Minibinder variants against a Wallemia hydrophobin

The binder covered a patch of strands and loops on a hydrophobin from Wallemia, where nonpolar side chains lay beside an arginine and two acidic residues.

Target sequence: MFKLATVSALLATAALVSAGGPAEVCTGSGGGCVDYQVTKDCCAAVDQNTRFDEVFHQCIPLLANGINTGGMVDCCESRGAGSREEEIGAATGVC

Starting binder, 83 residues: SLMIRLMLEGSKQNKEIARELAKFNKEAALLLDQVEDDIELFEQNRDAGERGDPNALANLTTIHQVISLRVGNFTQRLIAEAQ

Predicted structure:
């Protein structure tokens, strides 16, 4: 009966505040697309408290201290990619 | 505490949503697997959170928010695709 309304309220709460901060991605040429494999590999390499989201193709912080952003930037660059922060659940296409 | 219990119940509701979506969407099956792992991480912080550890409470909140965002944004994407 109100399960959809309850889910919507939880979604609205999450949209207001994310204590762990934004997601990180490694980007392809021009920065308009996500490099899936580089993002996945770098997400695993720089922090054990992150999750590479297989649906949204982004590195998501699971804990309140966030993502090691400097490490992600360095890892993306060492593999020939750019990098950026994006909203958790953003619909950015894969290269 | 009531707050921690509500966060866990909300996260479990999102897991059930992902499970229902997984019956007809293969991408939702990936989402379900990851939500299950995230709930396990939530439970690993629960005892410390119940004792009032502020770091554990912040972590519980973050995990709950991440689960809510992922399931919610996926659901919104499916709704938009159906239109």
């Amino acid at each position: 009966m109100f399960k959809l309304a309850t889910v919507s309220a939880l979604l609205a709460t999450a949209a207001l505040v994310s204590a762990g901060g934004p997601a990180e991605v490694c980007t392809g040429s021009g920065g308009g697309c996500v490099d899936y494999q580089v993002t996945k590999d770098c997400c695993a390499a720089v922090d054990q408290n992150t999750r590479f989201d297989e649906v949204f193709h982004q590195c998501i912080p699971l804990l309140a201290n966030g993502i090691n952003t400097g490490g992600m930037v360095d890892c993306c660059e060492s593999r020939g990619a750019g990098s950026r922060e994006e909203e958790i659940g953003a619909a950015t296409g894969v290269c | 505490s009531l707050m921690i219990r509500l966060m866990l119940e909300g996260s479990k509701q999102n897991k059930e949503i992902a499970r229902e979506l997984a019956k007809f969407n293969k991408e939702a099956a990936l989402l379900l697997d990851q939500v299950e792992d995230d709930i396990e991480l939530f439970e690993q912080n629960r005892d410390a959170g119940e004792r009032g550890d502020p770091n554990a409470l912040a972590n519980l909140t973050t995990i709950h928010q991440v689960i809510s965002l992922r399931v919610g944004n996926f659901t919104q994407r499916l709704i938009a695709e159906a239109q």

Every structure and binding effect described here was predicted by computation, and none was measured.

At the start, binder helix 2 paired Asp37 and Asp38 with target Arg51 and set Leu41 against target Leu62 and Leu63. Helix 3 ran from target Leu63 and Ala64 past Ile60 and Ile88 to Val55 and Phe56, its Arg70 forming a salt bridge with target Asp53. All edits were in the binder. Each design was made from and compared with the reference, the best design up to that point.

1. Leucine 30 to glutamate with leucine 31 to valine was predicted to weaken binding. In helix 2, Leu30 had rested against target Glu54, and Leu31 had grazed target Val55. The variant could not be placed reliably on the target. Repulsion between the glutamates was a plausible cause, but the edits were not separated.

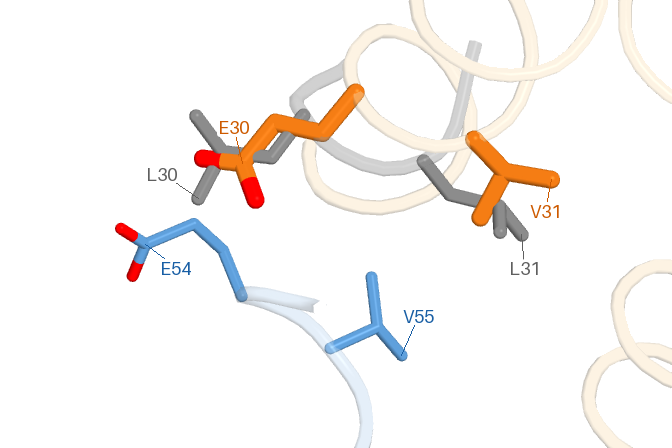
Leucine 30 to glutamate and leucine 31 to valine beside target Glu54 and Val55, with old side chains gray, new ones orange and target residues blue. Dashes in these pictures mark polar contacts in a single prediction; the description keeps to bonds found in a majority of the models.

2. Threonine 62 to leucine with phenylalanine 74 to lysine was predicted to be damaging. In helix 3, Thr62 had lain against target Leu63 and Ala64, and Phe74 against target Val55. No dependable model of the complex emerged. Leucine may have crowded its site, or charged lysine may have been a poor partner for valine.

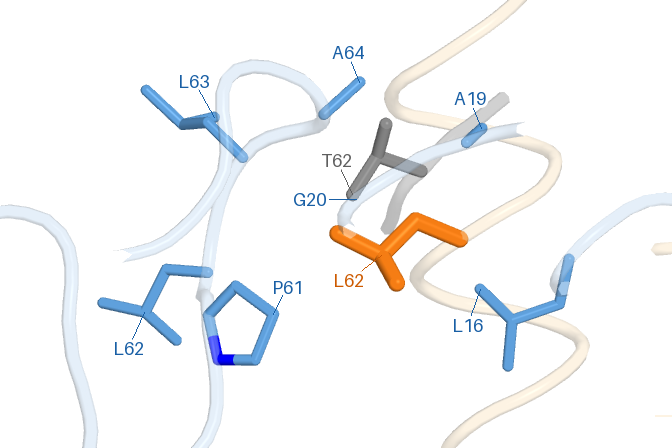
Threonine 62 to leucine, with target Ala19, Gly20, Leu63 and Ala64 among the residues drawn.

3. With leucine 57 to isoleucine and asparagine 59 to aspartate, the design was predicted to bind more tightly and became the reference. In helix 3, position 57 had no lasting target contact either way. Asp59, like the asparagine, lay against target Leu63 and hydrogen-bonded to the backbone of target Ala64. Binder Val66 eased away from target Ile60. These contacts did not explain the gain.

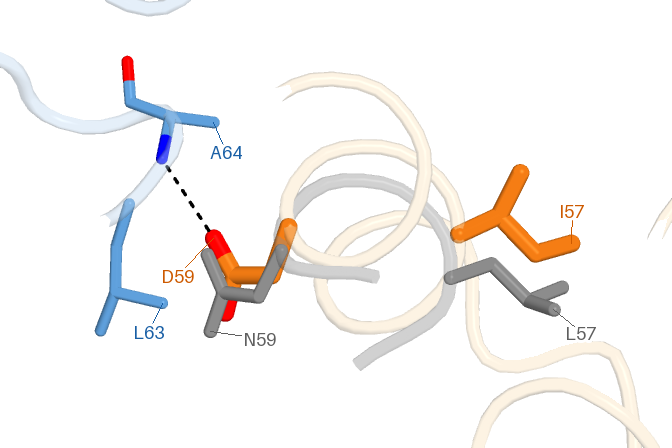
Asparagine 59 to aspartate and leucine 57 to isoleucine, with target Leu63 and Ala64.

4. Leucine 30 to isoleucine with histidine 64 to tyrosine was predicted to be tolerated, leaving the reference unchanged. Ile30 settled against target Val55, a natural nonpolar partner, where the reference leucine only brushed Glu54 and Val55. Binder position 64 stayed out of the interface. Binder Thr62 gained a hydrogen bond to the target's Ala64 backbone and binder Leu69 reached target Leu16, while binder Asn73 left target Phe56.

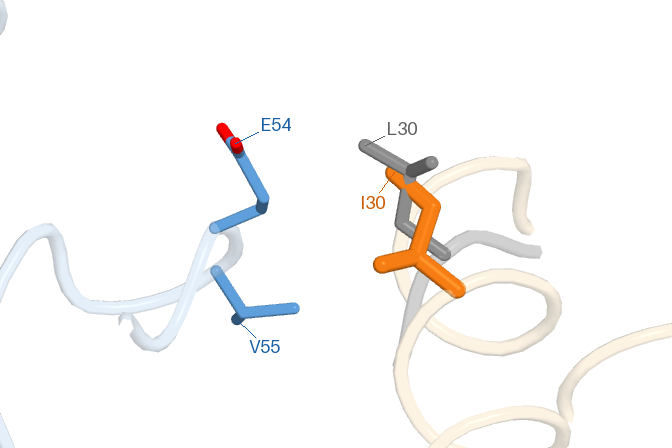
Leucine 30 to isoleucine beside target Glu54 and Val55.

5. Leucine 31 to methionine with leucine 69 to glycine was predicted to weaken binding greatly. Position 31 still only grazed target Val55, but glycine removed the side chain that had covered target Ile88. The binder shifted, bringing its Val66 against target Ile60. Glycine was the likelier cause, since it both gives up nonpolar contact and tends to destabilize helices, although it was not tried alone.

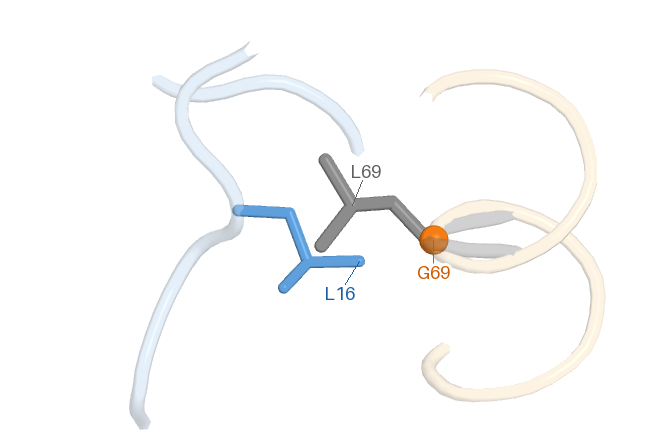
Leucine 69 to glycine near target Leu16, with the old binder superimposed on the new pose.

6. Leucine 30 to aspartate, alone, was predicted to be damaging. Aspartate kept a faint contact with target Val55 but not Glu54, and binder Asn73 came off target Phe56. That last change had been tolerated in design 4, so a negative charge near target Glu54, or aspartate's low helix propensity, seemed the better explanation.

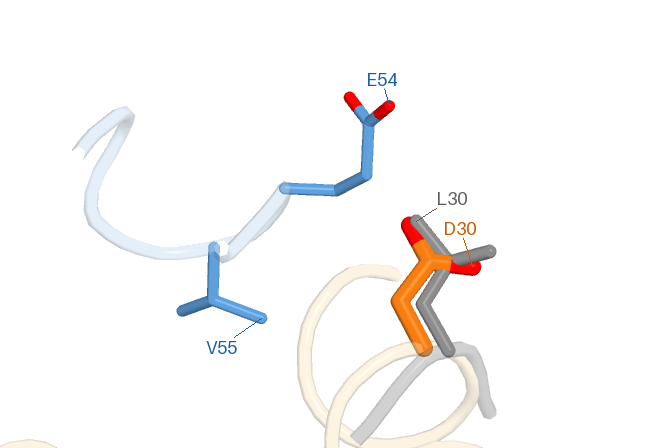
Leucine 30 to aspartate beside target Glu54 and Val55.

7. The design carrying leucine 6 to asparagine and alanine 58 to valine was predicted to bind more weakly. Val58 pressed on target Ala64, which alanine had only skimmed, and binder Val66 met target Ile60, so the contacts did not explain the decline. Position 6, in helix 1, lay outside the interface. A polar residue there, or a beta-branched one in helix 3, may have unsettled the fold.

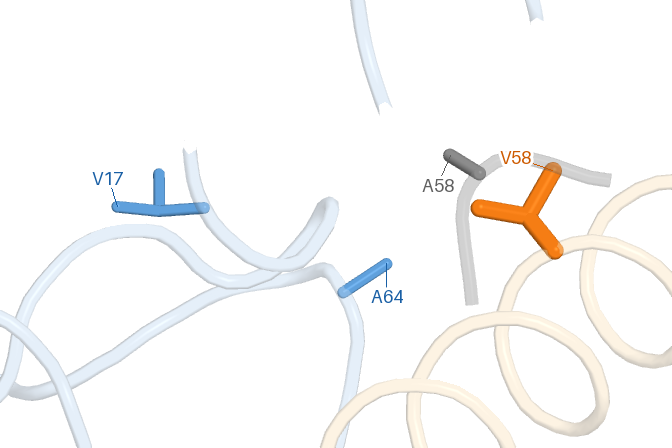
Alanine 58 to valine near target Val17 and Ala64.

8. Aspartate 59 to leucine with arginine 70 to lysine was predicted to weaken binding. Leu59 met target Leu62 instead of Leu63, and its side chain could not hydrogen-bond to the target's Ala64 backbone. Lys70 kept the salt bridge with target Asp53 but traded target Ile60 for Phe56. The binder moved, and its Gln34, Thr62 and Asn73 lost their packing against target Arg51, Ala64 and Phe56, respectively. Either edit could have been responsible.

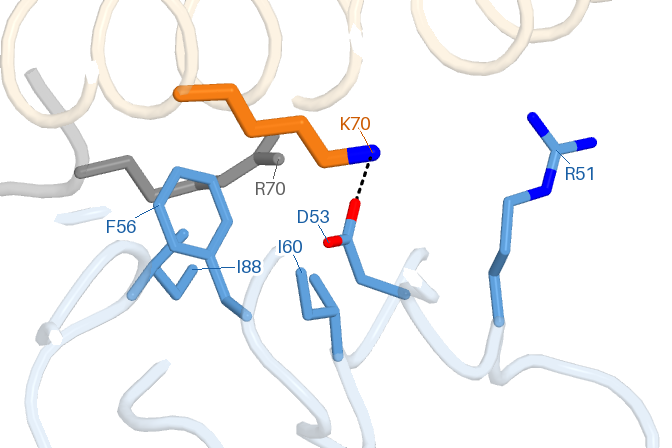
Arginine 70 to lysine among target Arg51, Asp53, Phe56, Ile60 and Ile88.

9. Serine 68 to alanine was predicted to be neutral and was not carried forward. Neither side chain engaged the target from this helix 3 position, which may be why the hydroxyl was dispensable. Binder Asn73 lost contact with target Phe56 without evident cost.

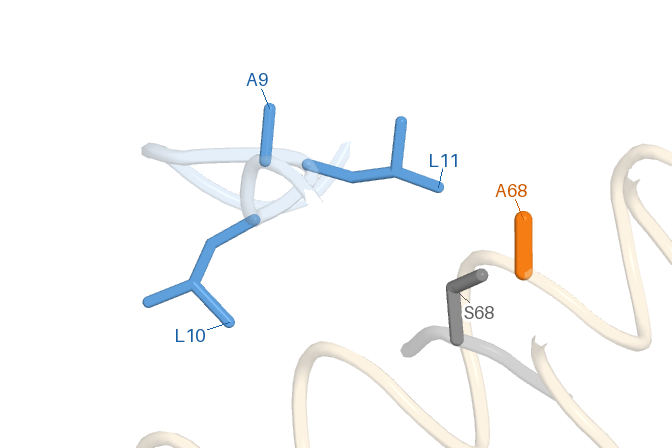
Serine 68 to alanine, with target Ala9, Leu10 and Leu11.

10. Together, leucine 21 to valine and alanine 58 to isoleucine were predicted to be damaging. Position 21, in helix 1, had no consistent target contact, and Ile58, despite its bulk, only brushed target Ala64, as alanine had. Binder Leu30 and Gln34 gained contacts with target Glu54, so the interface offered no clear reason for the loss.

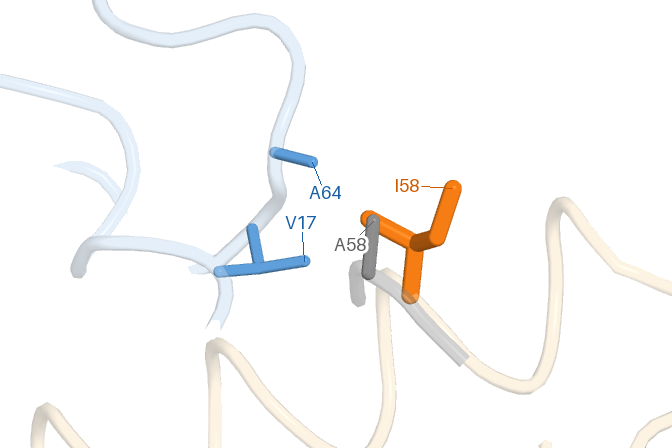
Alanine 58 to isoleucine near target Val17 and Ala64.

11. Aspartate 38 to asparagine with aspartate 59 to glutamate was predicted to be severely damaging. Asp38, in helix 2, had formed a salt bridge with target Arg51, and Asp59 had bonded to the target's Ala64 backbone. The new placement was too uncertain to read contacts from. Removing the charge at 38, lengthening the side chain at 59, or both may have loosened these anchors.

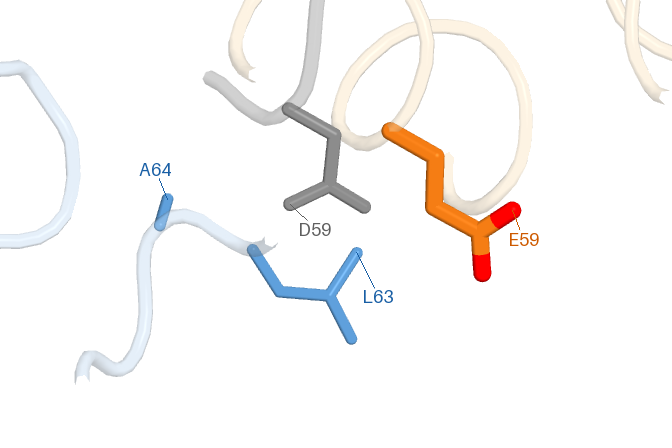
Aspartate 59 to glutamate beside target Leu63 and Ala64.

12. On its own, leucine 21 to valine was predicted to be tolerated, and the reference stood. The binder shifted, but position 21 remained clear of the interface. This pointed to Ile58, alone or in combination, as the liability in design 10, perhaps because beta-branched side chains fit helices poorly.

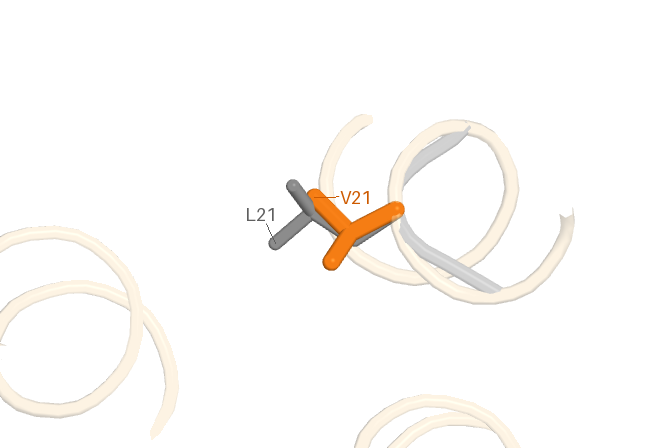
Leucine 21 to valine, with the old binder superimposed on the new pose and no target residue near enough to draw.

13. With leucine 30 to phenylalanine and leucine 31 to aspartate, the design was predicted to bind far more weakly. The leucines had made only glancing contact with the target loop bearing Glu54 and Val55, and the variant found no convincing position on the target. The ring may have been too bulky, or aspartate may have disturbed helix 2 or been repelled by that acidic loop.

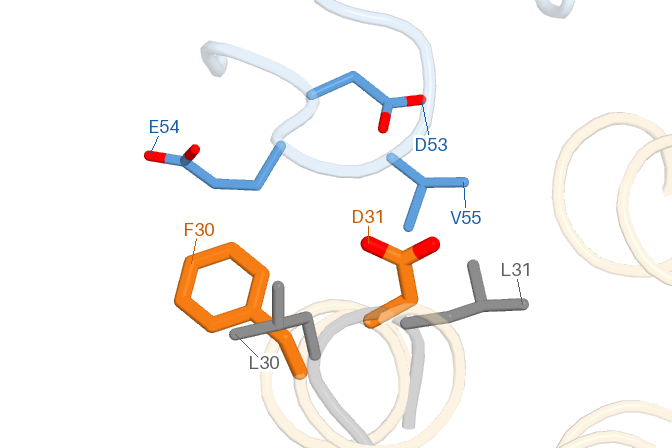
Leucine 30 to phenylalanine and leucine 31 to aspartate near target Asp53, Glu54 and Val55, with the variant superimposed on the earlier pose.

14. Methionine 3 to glutamine with serine 68 to phenylalanine left predicted binding about the same, and neither edit was kept. Neither position held a lasting target contact before or after, though binder Arg70 gained one with target Ile88. Position 68 had thus accepted both a small and a large side chain, suggesting little constraint there.

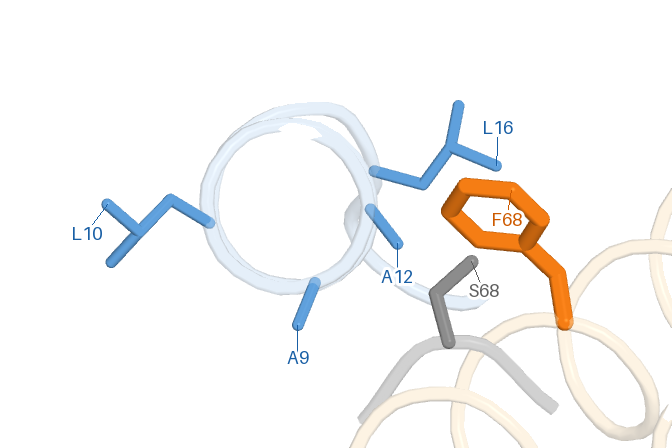
Serine 68 to phenylalanine, with target Ala9, Leu10, Ala12 and Leu16.

15. Aspartate 59 to phenylalanine with threonine 75 to serine was predicted to weaken binding. Phe59 lay across target Leu62 and Leu63 but gave up the hydrogen bond to target Ala64, while position 75 stayed out of contact. The binder shifted, its Thr62 moving from target Ala64 to Leu62, as in design 8. The resemblance suggested that nonpolar contact at 59 could not replace the hydrogen bond, though neither design isolated that edit.

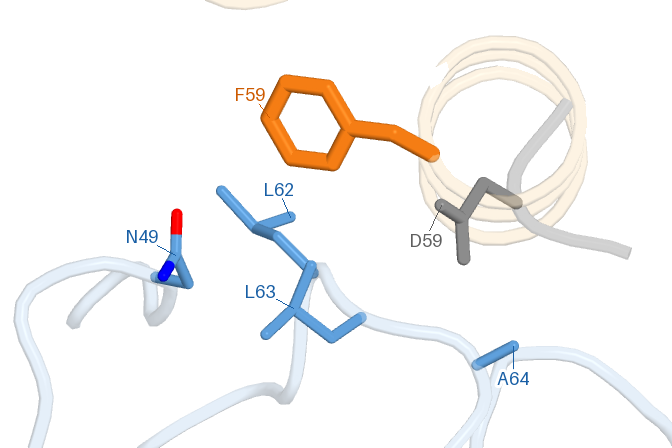
Aspartate 59 to phenylalanine among target Asn49, Leu62, Leu63 and Ala64.

16. Valine 66 to asparagine was predicted to strengthen binding greatly, and this design became the reference. In the middle of helix 3, valine had only skimmed target Ile60, Pro61 and Ile88. Asparagine hydrogen-bonded to target Ser18 and the Pro61 backbone while resting against Ile88. Its amide, both donor and acceptor, probably satisfied polar groups on two target loops that valine could not. Binder Gln34 also gained hydrogen bonds with target Arg51 and Asp53, while binder Phe74 lost contact with target Phe56.

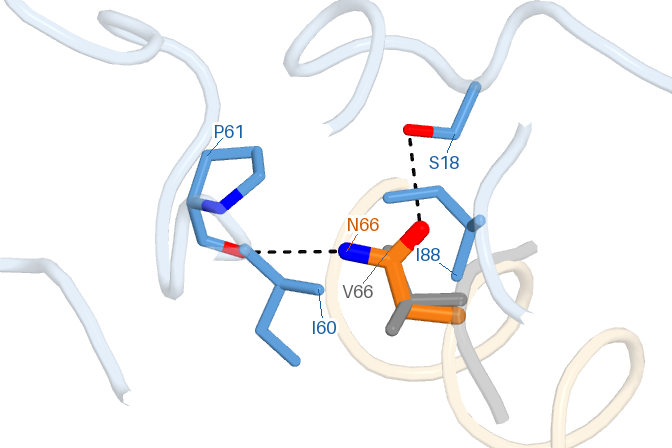
Valine 66 to asparagine among target Ser18, Ile60, Pro61 and Ile88.

17. Aspartate 38 to glutamate with alanine 58 to tryptophan was predicted to be advantageous, and both edits passed into the reference. The longer Glu38 kept the salt bridge with target Arg51 and also reached target Leu62. Trp58 lay against target Ala19, whereas alanine had merely brushed target Ala64. Target Arg51 gained a salt bridge from binder Asp37, as seen at the start, and lost its hydrogen bond to the binder's Gln34 backbone. Added nonpolar contact from either edit could have accounted for the gain.

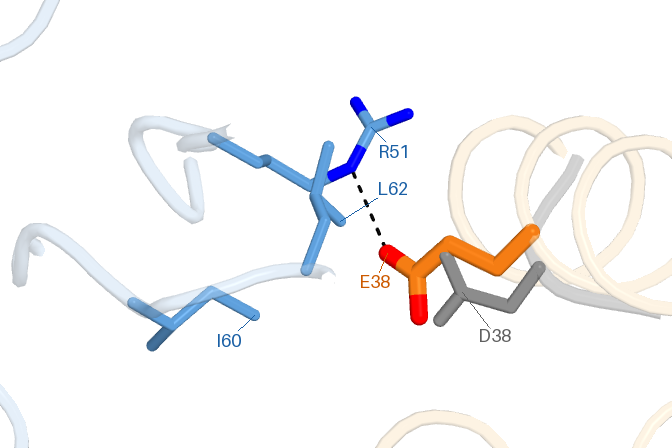
Aspartate 38 to glutamate beside target Arg51, Ile60 and Leu62.

18. Asparagine 73 to glutamine was predicted to be tolerated and was not carried forward. The longer amide stayed against target Phe56 and replaced a hydrogen bond to the target's Gly89 backbone with simple packing there, apparently an even exchange.

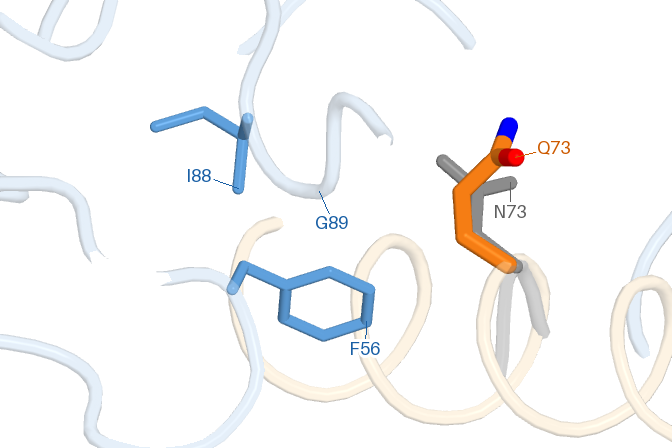
Asparagine 73 to glutamine near target Phe56, Ile88 and Gly89, with the old binder superimposed on the new pose.

Design 17 was the best overall, with a confidently modelled interface, and was predicted to bind far more tightly than the start. It carried aspartate 38 to glutamate, leucine 57 to isoleucine, alanine 58 to tryptophan, asparagine 59 to aspartate and valine 66 to asparagine.

Final sequence: SLMIRLMLEGSKQNKEIARELAKFNKEAALLLDQVEDEIELFEQNRDAGERGDPNAIWDLTTIHQNISLRVGNFTQRLIAEAQ

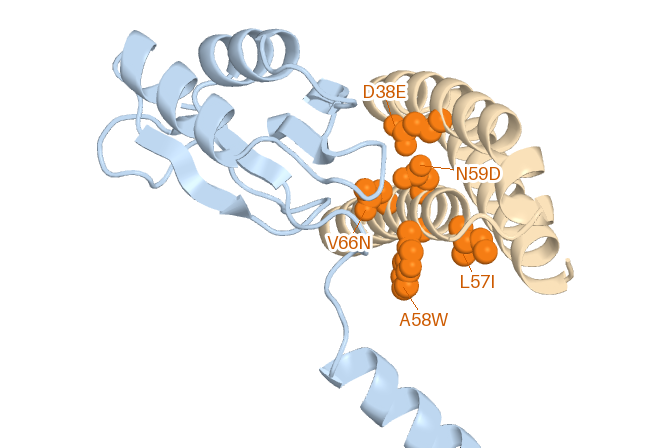
The whole final complex, with the target pale blue, the binder pale orange and side chains that differ from the start as orange spheres.

Against this target, the predictions favored a helix 3 with short polar side chains set among nonpolar contacts. The clearest case was binder Asn66, bridging target Ser18 and the Pro61 backbone. Paired edits gave less direct support to Asp59 at the target's Ala64 backbone, Thr62 beside it, Trp58 on target Ala19, Leu69 on target Ile88, Arg70 at target Asp53 and Phe74 on target Val55. Either amide served at binder position 73. On helix 2, the favored arrangement put acidic residues at 37 and 38 against target Arg51, with the unedited Gln34 bonding to target Asp53 and Leu41 covering target Leu62 and Leu63.

The predictions disfavored an acidic residue at binder position 30, near target Glu54. Other choices to avoid, each seen only alongside a second edit, were glycine at 69, lysine at 74, aspartate at 31, loss of the charge at 38, beta-branched residues at 58, and longer or nonpolar side chains at 59.